# Side-chain changes in a minibinder against a cupin type-2 domain-containing protein

The target was a cupin type-2 domain-containing protein.

Target sequence: MTSPARVRHYRWEDLPKERLNDLLDRRLITGERVMLAHVYLKKGCVVPRHAHENEQLTYILEGALRFWIGEDESQEVVVRSGEVLHIPSNVPHKAEALEDTLDVDVFSPPRQDWLSGTDSYLRG

Starting binder sequence: HVFTVEEAAAAVREQAEESGESVEEVVEEMMKNAELYAAISQGEDTIQIAETIQELYRLVLAEKKAAQ

Predicted starting complex, target first:
């Protein structure tokens, strides 16, 4: 017999806060098909250019991130508190925190590299 | 996609080279983090990832013991 699916209730403060580097922390909640993250960036934090198959919505709750989009980084956009950036699958992007920022990311499918800790581009 | 011991090993070697930490230190940190996500989510994928890293950790400890 299989257990029924369980509804889970989380409070962010009860979840582990993972330090990735001196300027970047993260908390994760994952389901089978979606992941929700709190990403905490200090001013000046750079997320190096990368791409992933996961479709991404980035919702800035506090602060601002500057994004560079595409292989040539020719499209620049600043995403501020209350705004959302949709990044389709496999679109290269780079980001920089213009101030201390709370970024809420949605990924589908979930980031396996974040769950396994194989996301070396953030740790170095 | 099923996460494999080979994928875990490659990532551990890369991280250890970049950070200067030992292979043992890196895999132990990865294992504890994956175990935590498995306990929190109890999802099939998170459990499989944790179990794979646990297997790698046992191999790393065995290699370290043999080299001492």
């Amino acid at each position: 017999m299989t257990s029924p699916a369980r509804v889970r209730h989380y409070r962010w403060e009860d979840l582990p806060k993972e330090r990735l580097n001196d300027l970047l922390d993260r908390r994760l909640i994952t389901g089978e098909r979606v992941m929700l993250a709190h990403v905490y960036l200090k001013k000046g934090c750079v997320v190096p250019r990368h791409a992933h198959e996961n479709e991404q919505l980035t919702y800035i709750l506090e602060g601002a991130l500057r994004f560079w989009i595409g292989e040539d980084e020719s499209q620049e956009v600043v995403v501020r508190s209350g705004e959302v950036l949709h990044i389709p699958s496999n679109v290269p992007h780079k980001a920089e925190a213009l101030e201390d920022t709370l970024d809420v990311d949605v990924f589908s499918p979930p980031r396996q590299d974040w769950l396994s800790g194989t996301d070396s581009y953030l740790r170095g | 996609h099923v996460f494999t011991v080979e994928e875990a090993a490659a990532a551990v070697r890369e991280q250890a080279e970049e950070s200067g930490e030992s292979v043992e230190e890196v895999v132990e940190e990865m294992m504890k983090n994956a175990e935590l996500y498995a306990a929190i989510s109890q999802g099939e994928d998170t459990i499989q990832i944790a179990e794979t890293i646990q297997e790698l950790y046992r191999l790393v400890l065995a290699e370290k013991k043999a080299a001492q």

Every structure and effect on binding described here was predicted by computer, and none was measured.

## Trial 1: Asn33Met + Ile53Tyr

The binder's Asn33, in helix 2, grazed target Glu18, while its Ile53, in helix 3, rested against target Ser116. With methionine and tyrosine in their places, the design ranked far higher, and both changes were kept.

Met33 still only brushed Glu18, but Tyr53 preserved the packing and added a hydrogen bond to the Ser116 backbone. That bond may have helped, although this trial could not divide the credit.

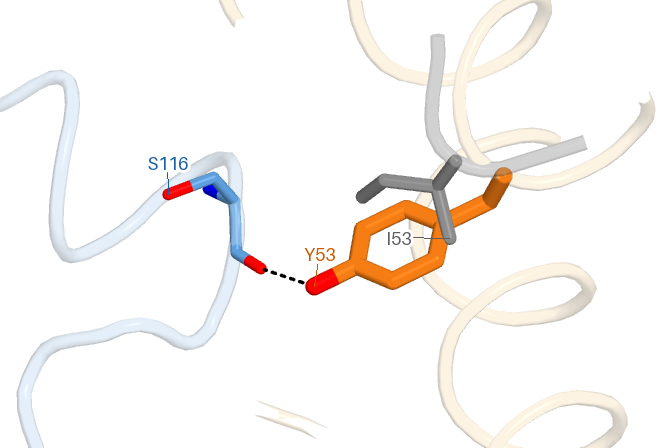
Ile53Tyr beside target Ser116, with the old side chain in gray, the new one in orange and the target in blue. Dashes in these pictures mark polar contacts in a single prediction; the discussion ignores those that don't recur across predictions.

## Trial 2: Glu18Lys

The binder's own Glu18, in helix 1, made glancing contact with target Arg123. Switching it to lysine improved the modelled interface, and the change was carried forward.

Lys18 hydrogen-bonded to the backbone of target Ser120 and Arg123. Its long side chain ends in an amine that can donate to backbone carbonyls, which glutamate cannot do, and this probably explained the gain.

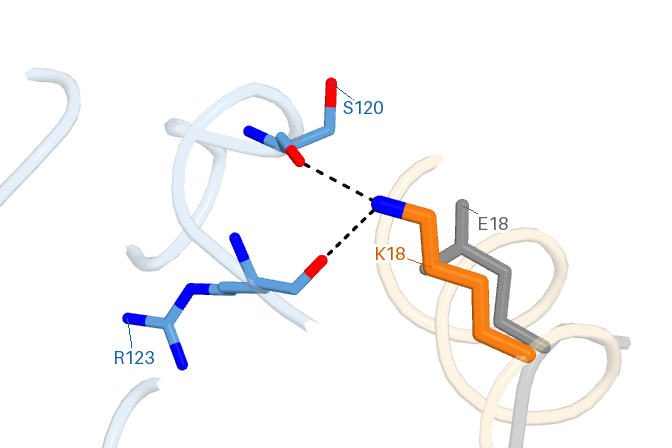
Glu18Lys with target Ser120 and Arg123.

## Trial 3: Gly43Glu

Gly43, in the binder loop between helices 2 and 3, had no lasting contact with the target. Glutamate here was expected to enhance affinity, and it joined the best design so far.

Glu43 lay against target Gly31 and Glu32 and hydrogen-bonded to the latter's backbone. This added foothold apparently outweighed a lost hydrogen bond between binder Gln42 and target Arg8.

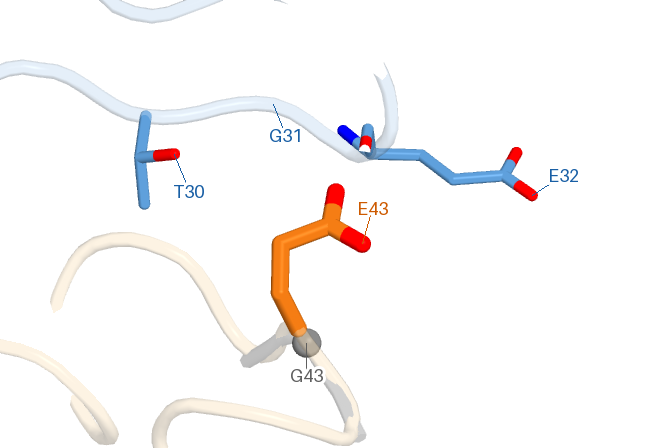
Gly43Glu next to target Thr30, Gly31 and Glu32.

## Trial 4: Met30Arg

Arginine replaced Met30, a helix 2 residue that skimmed target Gly117. The ranking stayed about level, so methionine remained.

Arg30 packed against Gly117 and bonded to its backbone, and binder Gln15 gained a hydrogen bond to the backbone of target Gly124. However, the new positive charge sat near target Arg123, and binder Glu14 lost its bond to target Ser120. Gains and costs may have cancelled.

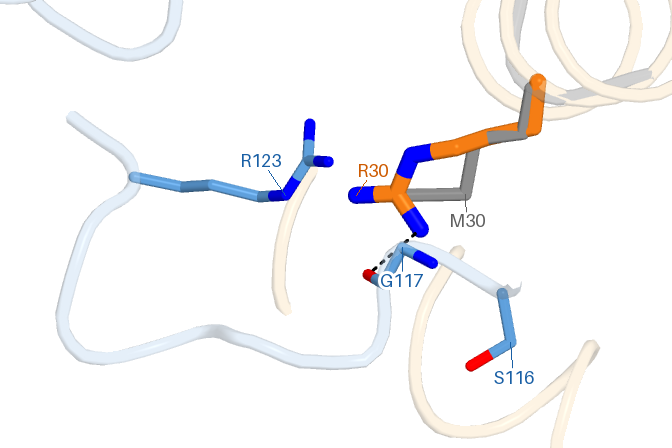
Met30Arg among target Ser116, Gly117 and Arg123.

## Trial 5: Lys18Asn + Glu43Tyr

This pair altered binder Lys18, which bonded to the backbone of target Ser120 and Arg123, and binder Glu43, which engaged target Gly31 and Glu32. The modelled interface deteriorated sharply, and neither change was kept.

Asn18 made no stable contact, probably because it was too short. Tyr43 reproduced the glutamate's contacts, and binder Gln42 regained its bond to target Arg8. The missing bonds suggested a cost at position 18, but either change could have contributed.

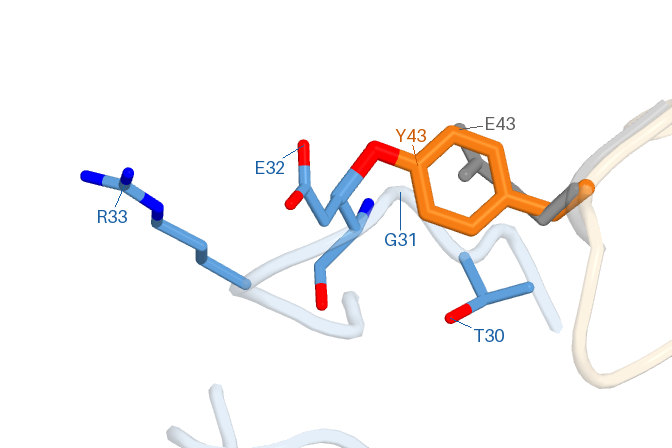
Glu43Tyr with target Thr30, Gly31, Glu32 and Arg33.

## Trial 6: Tyr37Phe

In binder helix 2, Tyr37 hydrogen-bonded to target Glu18 and nestled against target Leu28 and Leu115. Removing its hydroxyl left predicted affinity essentially unchanged, and tyrosine was retained.

Phe37 gave up the hydrogen bond but still met both leucines, suggesting that the ring's hydrophobic packing mattered more than its polar tip.

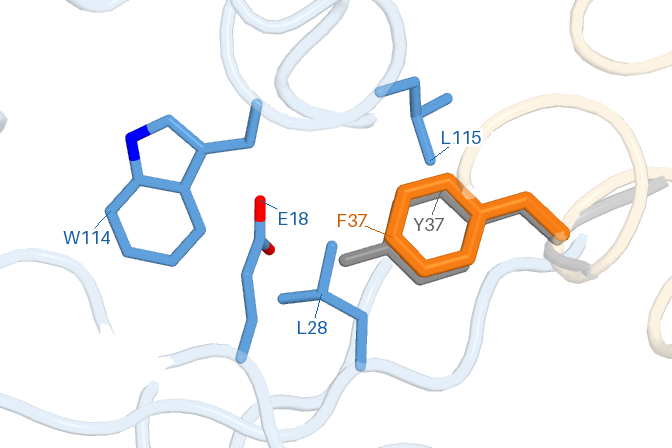
Tyr37Phe amid target Glu18, Leu28, Trp114 and Leu115.

## Trial 7: Ser41Gly + Asp45Ile

Ser41, in binder helix 2, lightly touched target Arg8, Tyr10 and Thr30, while Asp45, in helix 3, packed and hydrogen-bonded with target Gln112. The double variant ranked far lower and was dropped.

The binder shifted on the target. Its Gly41 backbone bonded to Arg8, its Gln42 engaged Tyr10, and its Ile45 settled against Leu28, Thr30 and Leu115. Binder Tyr37 lost both leucines and its bond to target Glu18, meeting target Pro16 instead. Isoleucine may have competed for the ring's hydrophobic patch, while glycine may have loosened the helix end.

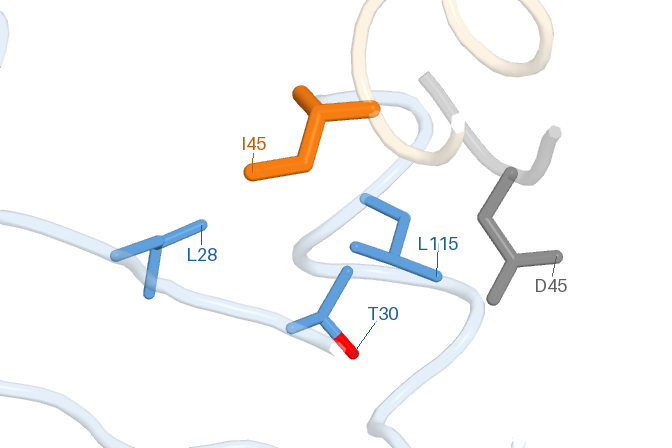
Asp45Ile near target Leu28, Thr30 and Leu115, with the earlier binder superimposed on the variant's pose.

## Trial 8: Gln42Lys

Binder loop residue Gln42 leaned on target Arg8. Lysine made no appreciable difference to the modelled interface and was not adopted.

Lys42 packed against Arg8 too. Its flexibility perhaps let the two positive charges stay apart.

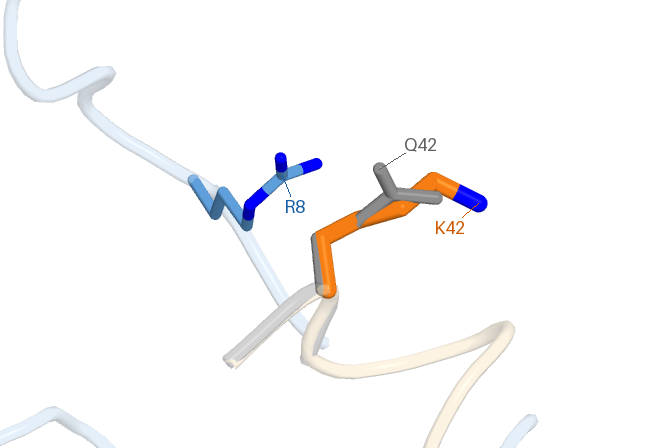
Gln42Lys alongside target Arg8.

## Trial 9: Tyr53Arg

The binder's Tyr53 was hydrogen-bonded to the backbone of target Ser116. An arginine there was expected to reduce affinity greatly, so tyrosine stayed.

The variant could not be placed reliably on the target, leaving no contacts to interpret. Arginine can also donate hydrogen bonds, but a flexible, charged chain may have been a poor substitute for a rigid, neutral ring.

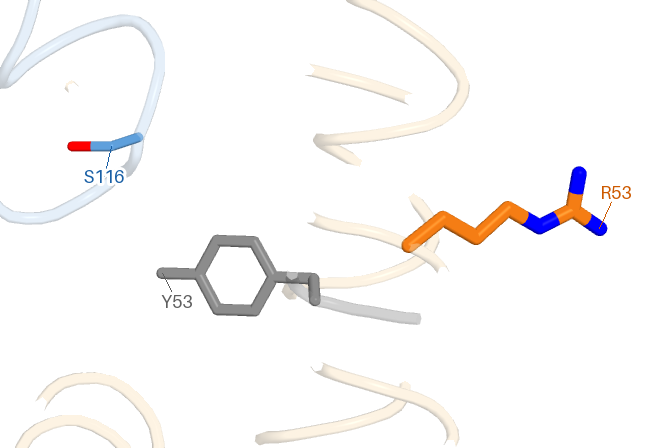
Tyr53Arg near target Ser116, with the variant superimposed on the earlier design's pose.

## Trial 10: Gln42Leu

Leucine took the place of binder Gln42, which sat against target Arg8. This variant ranked about even with the best design so far, which kept its glutamine.

Leu42 only grazed Arg8. Since polar, charged and hydrophobic residues fared alike, this contact probably contributed little.

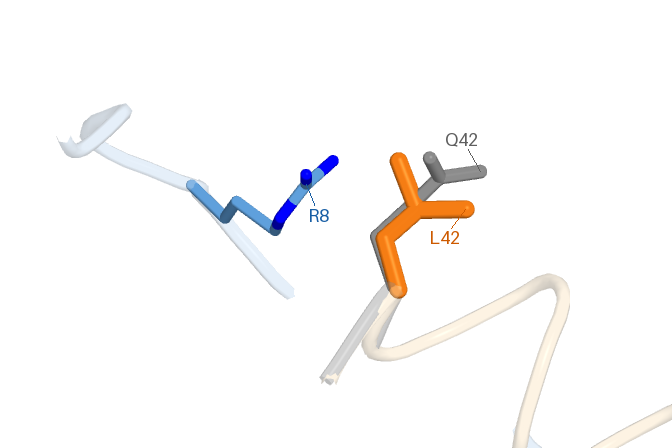
Gln42Leu alongside target Arg8.

## Trial 11: Tyr37Ile

This change swapped the binder ring that contacted target Glu18, Leu28 and Leu115 for a branched aliphatic side chain. The design ranked much lower and was set aside.

No trustworthy binding arrangement emerged. Given that phenylalanine had been tolerated, hydrophobicity alone seemed insufficient, and the site likely needed the reach and flat face of an aromatic ring.

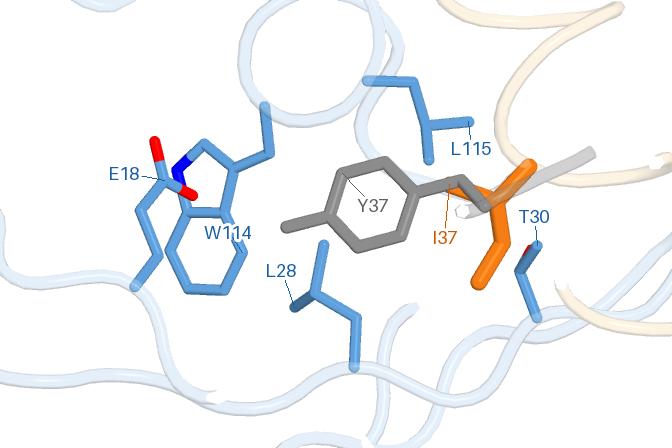
Tyr37Ile with target Glu18, Leu28, Thr30, Trp114 and Leu115.

## Trial 12: Glu43Tyr

Binder Glu43, which lay against target Gly31 and Glu32 and bonded to the Glu32 backbone, became tyrosine, this time alone. The modelled interface deteriorated, and glutamate was kept.

Tyr43 retained only the packing against Glu32, so the bulky ring may have fitted this target loop less well. It had kept all of the glutamate's contacts in trial 5, however, making that explanation tentative. The milder loss here suggested that Lys18Asn had also hurt that pair.

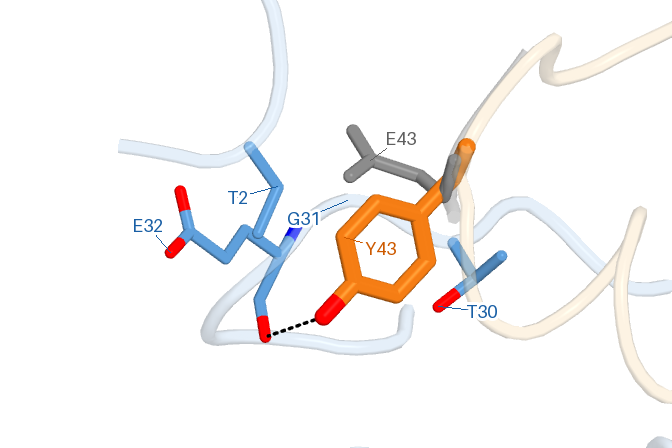
Glu43Tyr beside target Thr2, Thr30, Gly31 and Glu32.

## Trial 13: Lys18Asp

Aspartate replaced the binder lysine that reached the backbone of target Ser120 and Arg123. The change was expected to reduce affinity and was discarded.

Asp18 found no steady partner, and binder Glu14 lost its hydrogen bond to Ser120. Like glutamate and asparagine, aspartate lacks lysine's combination of length and a donor tip, which this position appeared to reward.

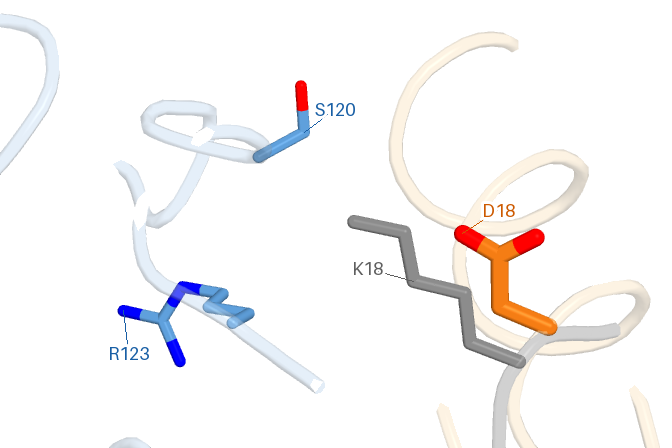
Lys18Asp with target Ser120 and Arg123.

## Trial 14: Ile49Tyr + Tyr53Gln

Both changes fell in binder helix 3, where Ile49 pressed against target Leu115 and Ser116, and Tyr53 bonded to the Ser116 backbone. Together they ranked far below the best design so far and were not carried forward.

The predicted placement was too uncertain to yield contacts. Crowding at position 49, loss of the ring at 53, or both could have been responsible.

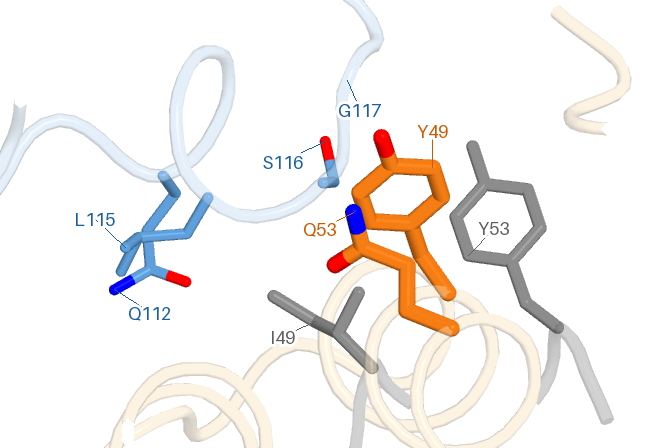
Ile49Tyr + Tyr53Gln with target Gln112, Leu115, Ser116 and Gly117.

## Trial 15: Ile49His

Binder Ile49, packed against target Leu115 and Ser116, was changed to histidine. The modelled interface deteriorated severely, so isoleucine remained.

His49 kept both contacts and added a hydrogen bond to target Gln112, while binder Gln42 gained bonds to target Arg6 and Arg8. These contacts did not explain the drop. One possibility was the cost of burying a polar ring against Leu115.

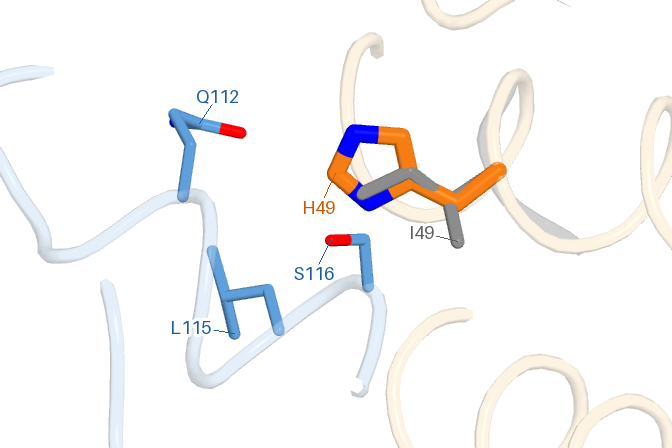
Ile49His among target Gln112, Leu115 and Ser116.

## Trial 16: Tyr53Ile

Binder Tyr53, with its bond to the target's Ser116 backbone, was returned to the starting isoleucine. The variant ranked lower, and tyrosine was retained.

Ile53 scarcely reached Ser116. Binder Glu43 also lost its bond to target Glu32, although the binder's His1 backbone and Gln42 gained bonds to target Gln112 and Arg8, respectively. This single change supported a contribution from Tyr53 itself, probably through a hydroxyl held within reach of the backbone.

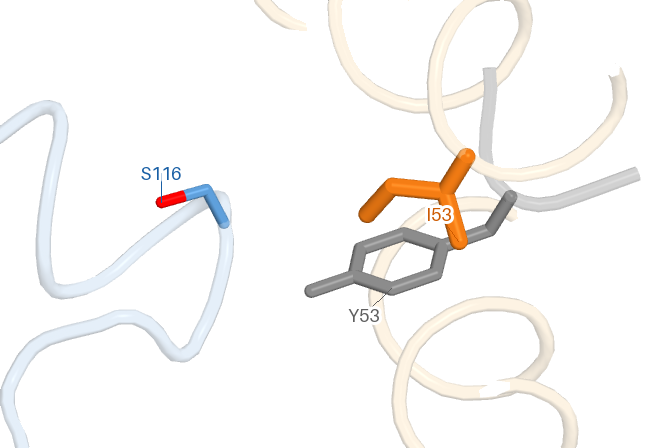
Tyr53Ile beside target Ser116.

## The final design: Glu18Lys + Asn33Met + Gly43Glu + Ile53Tyr

The best design overall was the one from trial 3. It ranked far higher than the start, and its interface was predicted with confidence.

Final binder sequence: HVFTVEEAAAAVREQAEKSGESVEEVVEEMMKMAELYAAISQEEDTIQIAETYQELYRLVLAEKKAAQ

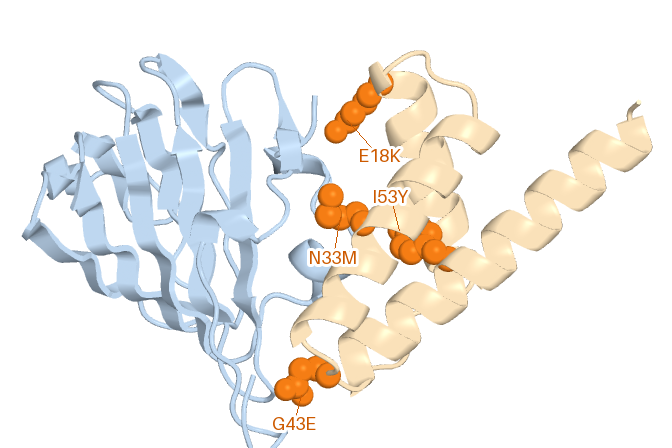
The whole final complex, with the target in pale blue, the binder in pale orange and the side chains that differ from the start as orange spheres.

## What this target wants from a binder

The predictions favored a hydrophobic center, with an aromatic ring at binder position 37 against target Leu28 and Leu115, and nonpolar isoleucine at 49 against Leu115 and Ser116. Binder Phe3, Leu36, Ile40 and Thr46 added packing but were never varied, and Met33 was never tested alone.

Around that center, they favored side chains that hydrogen-bonded to the target's backbone: a long donor, lysine, at binder position 18, glutamate at 43 and tyrosine at 53. Positions 30 and 42 tolerated the substitutions tried.

The changes to avoid, by these predictions, were removing the ring at 37 or 53, placing histidine at 49, an acidic residue at 18 or tyrosine at 43, and combining glycine at 41 with isoleucine at 45. Extra hydrogen bonds alone did not ensure a better modelled interface.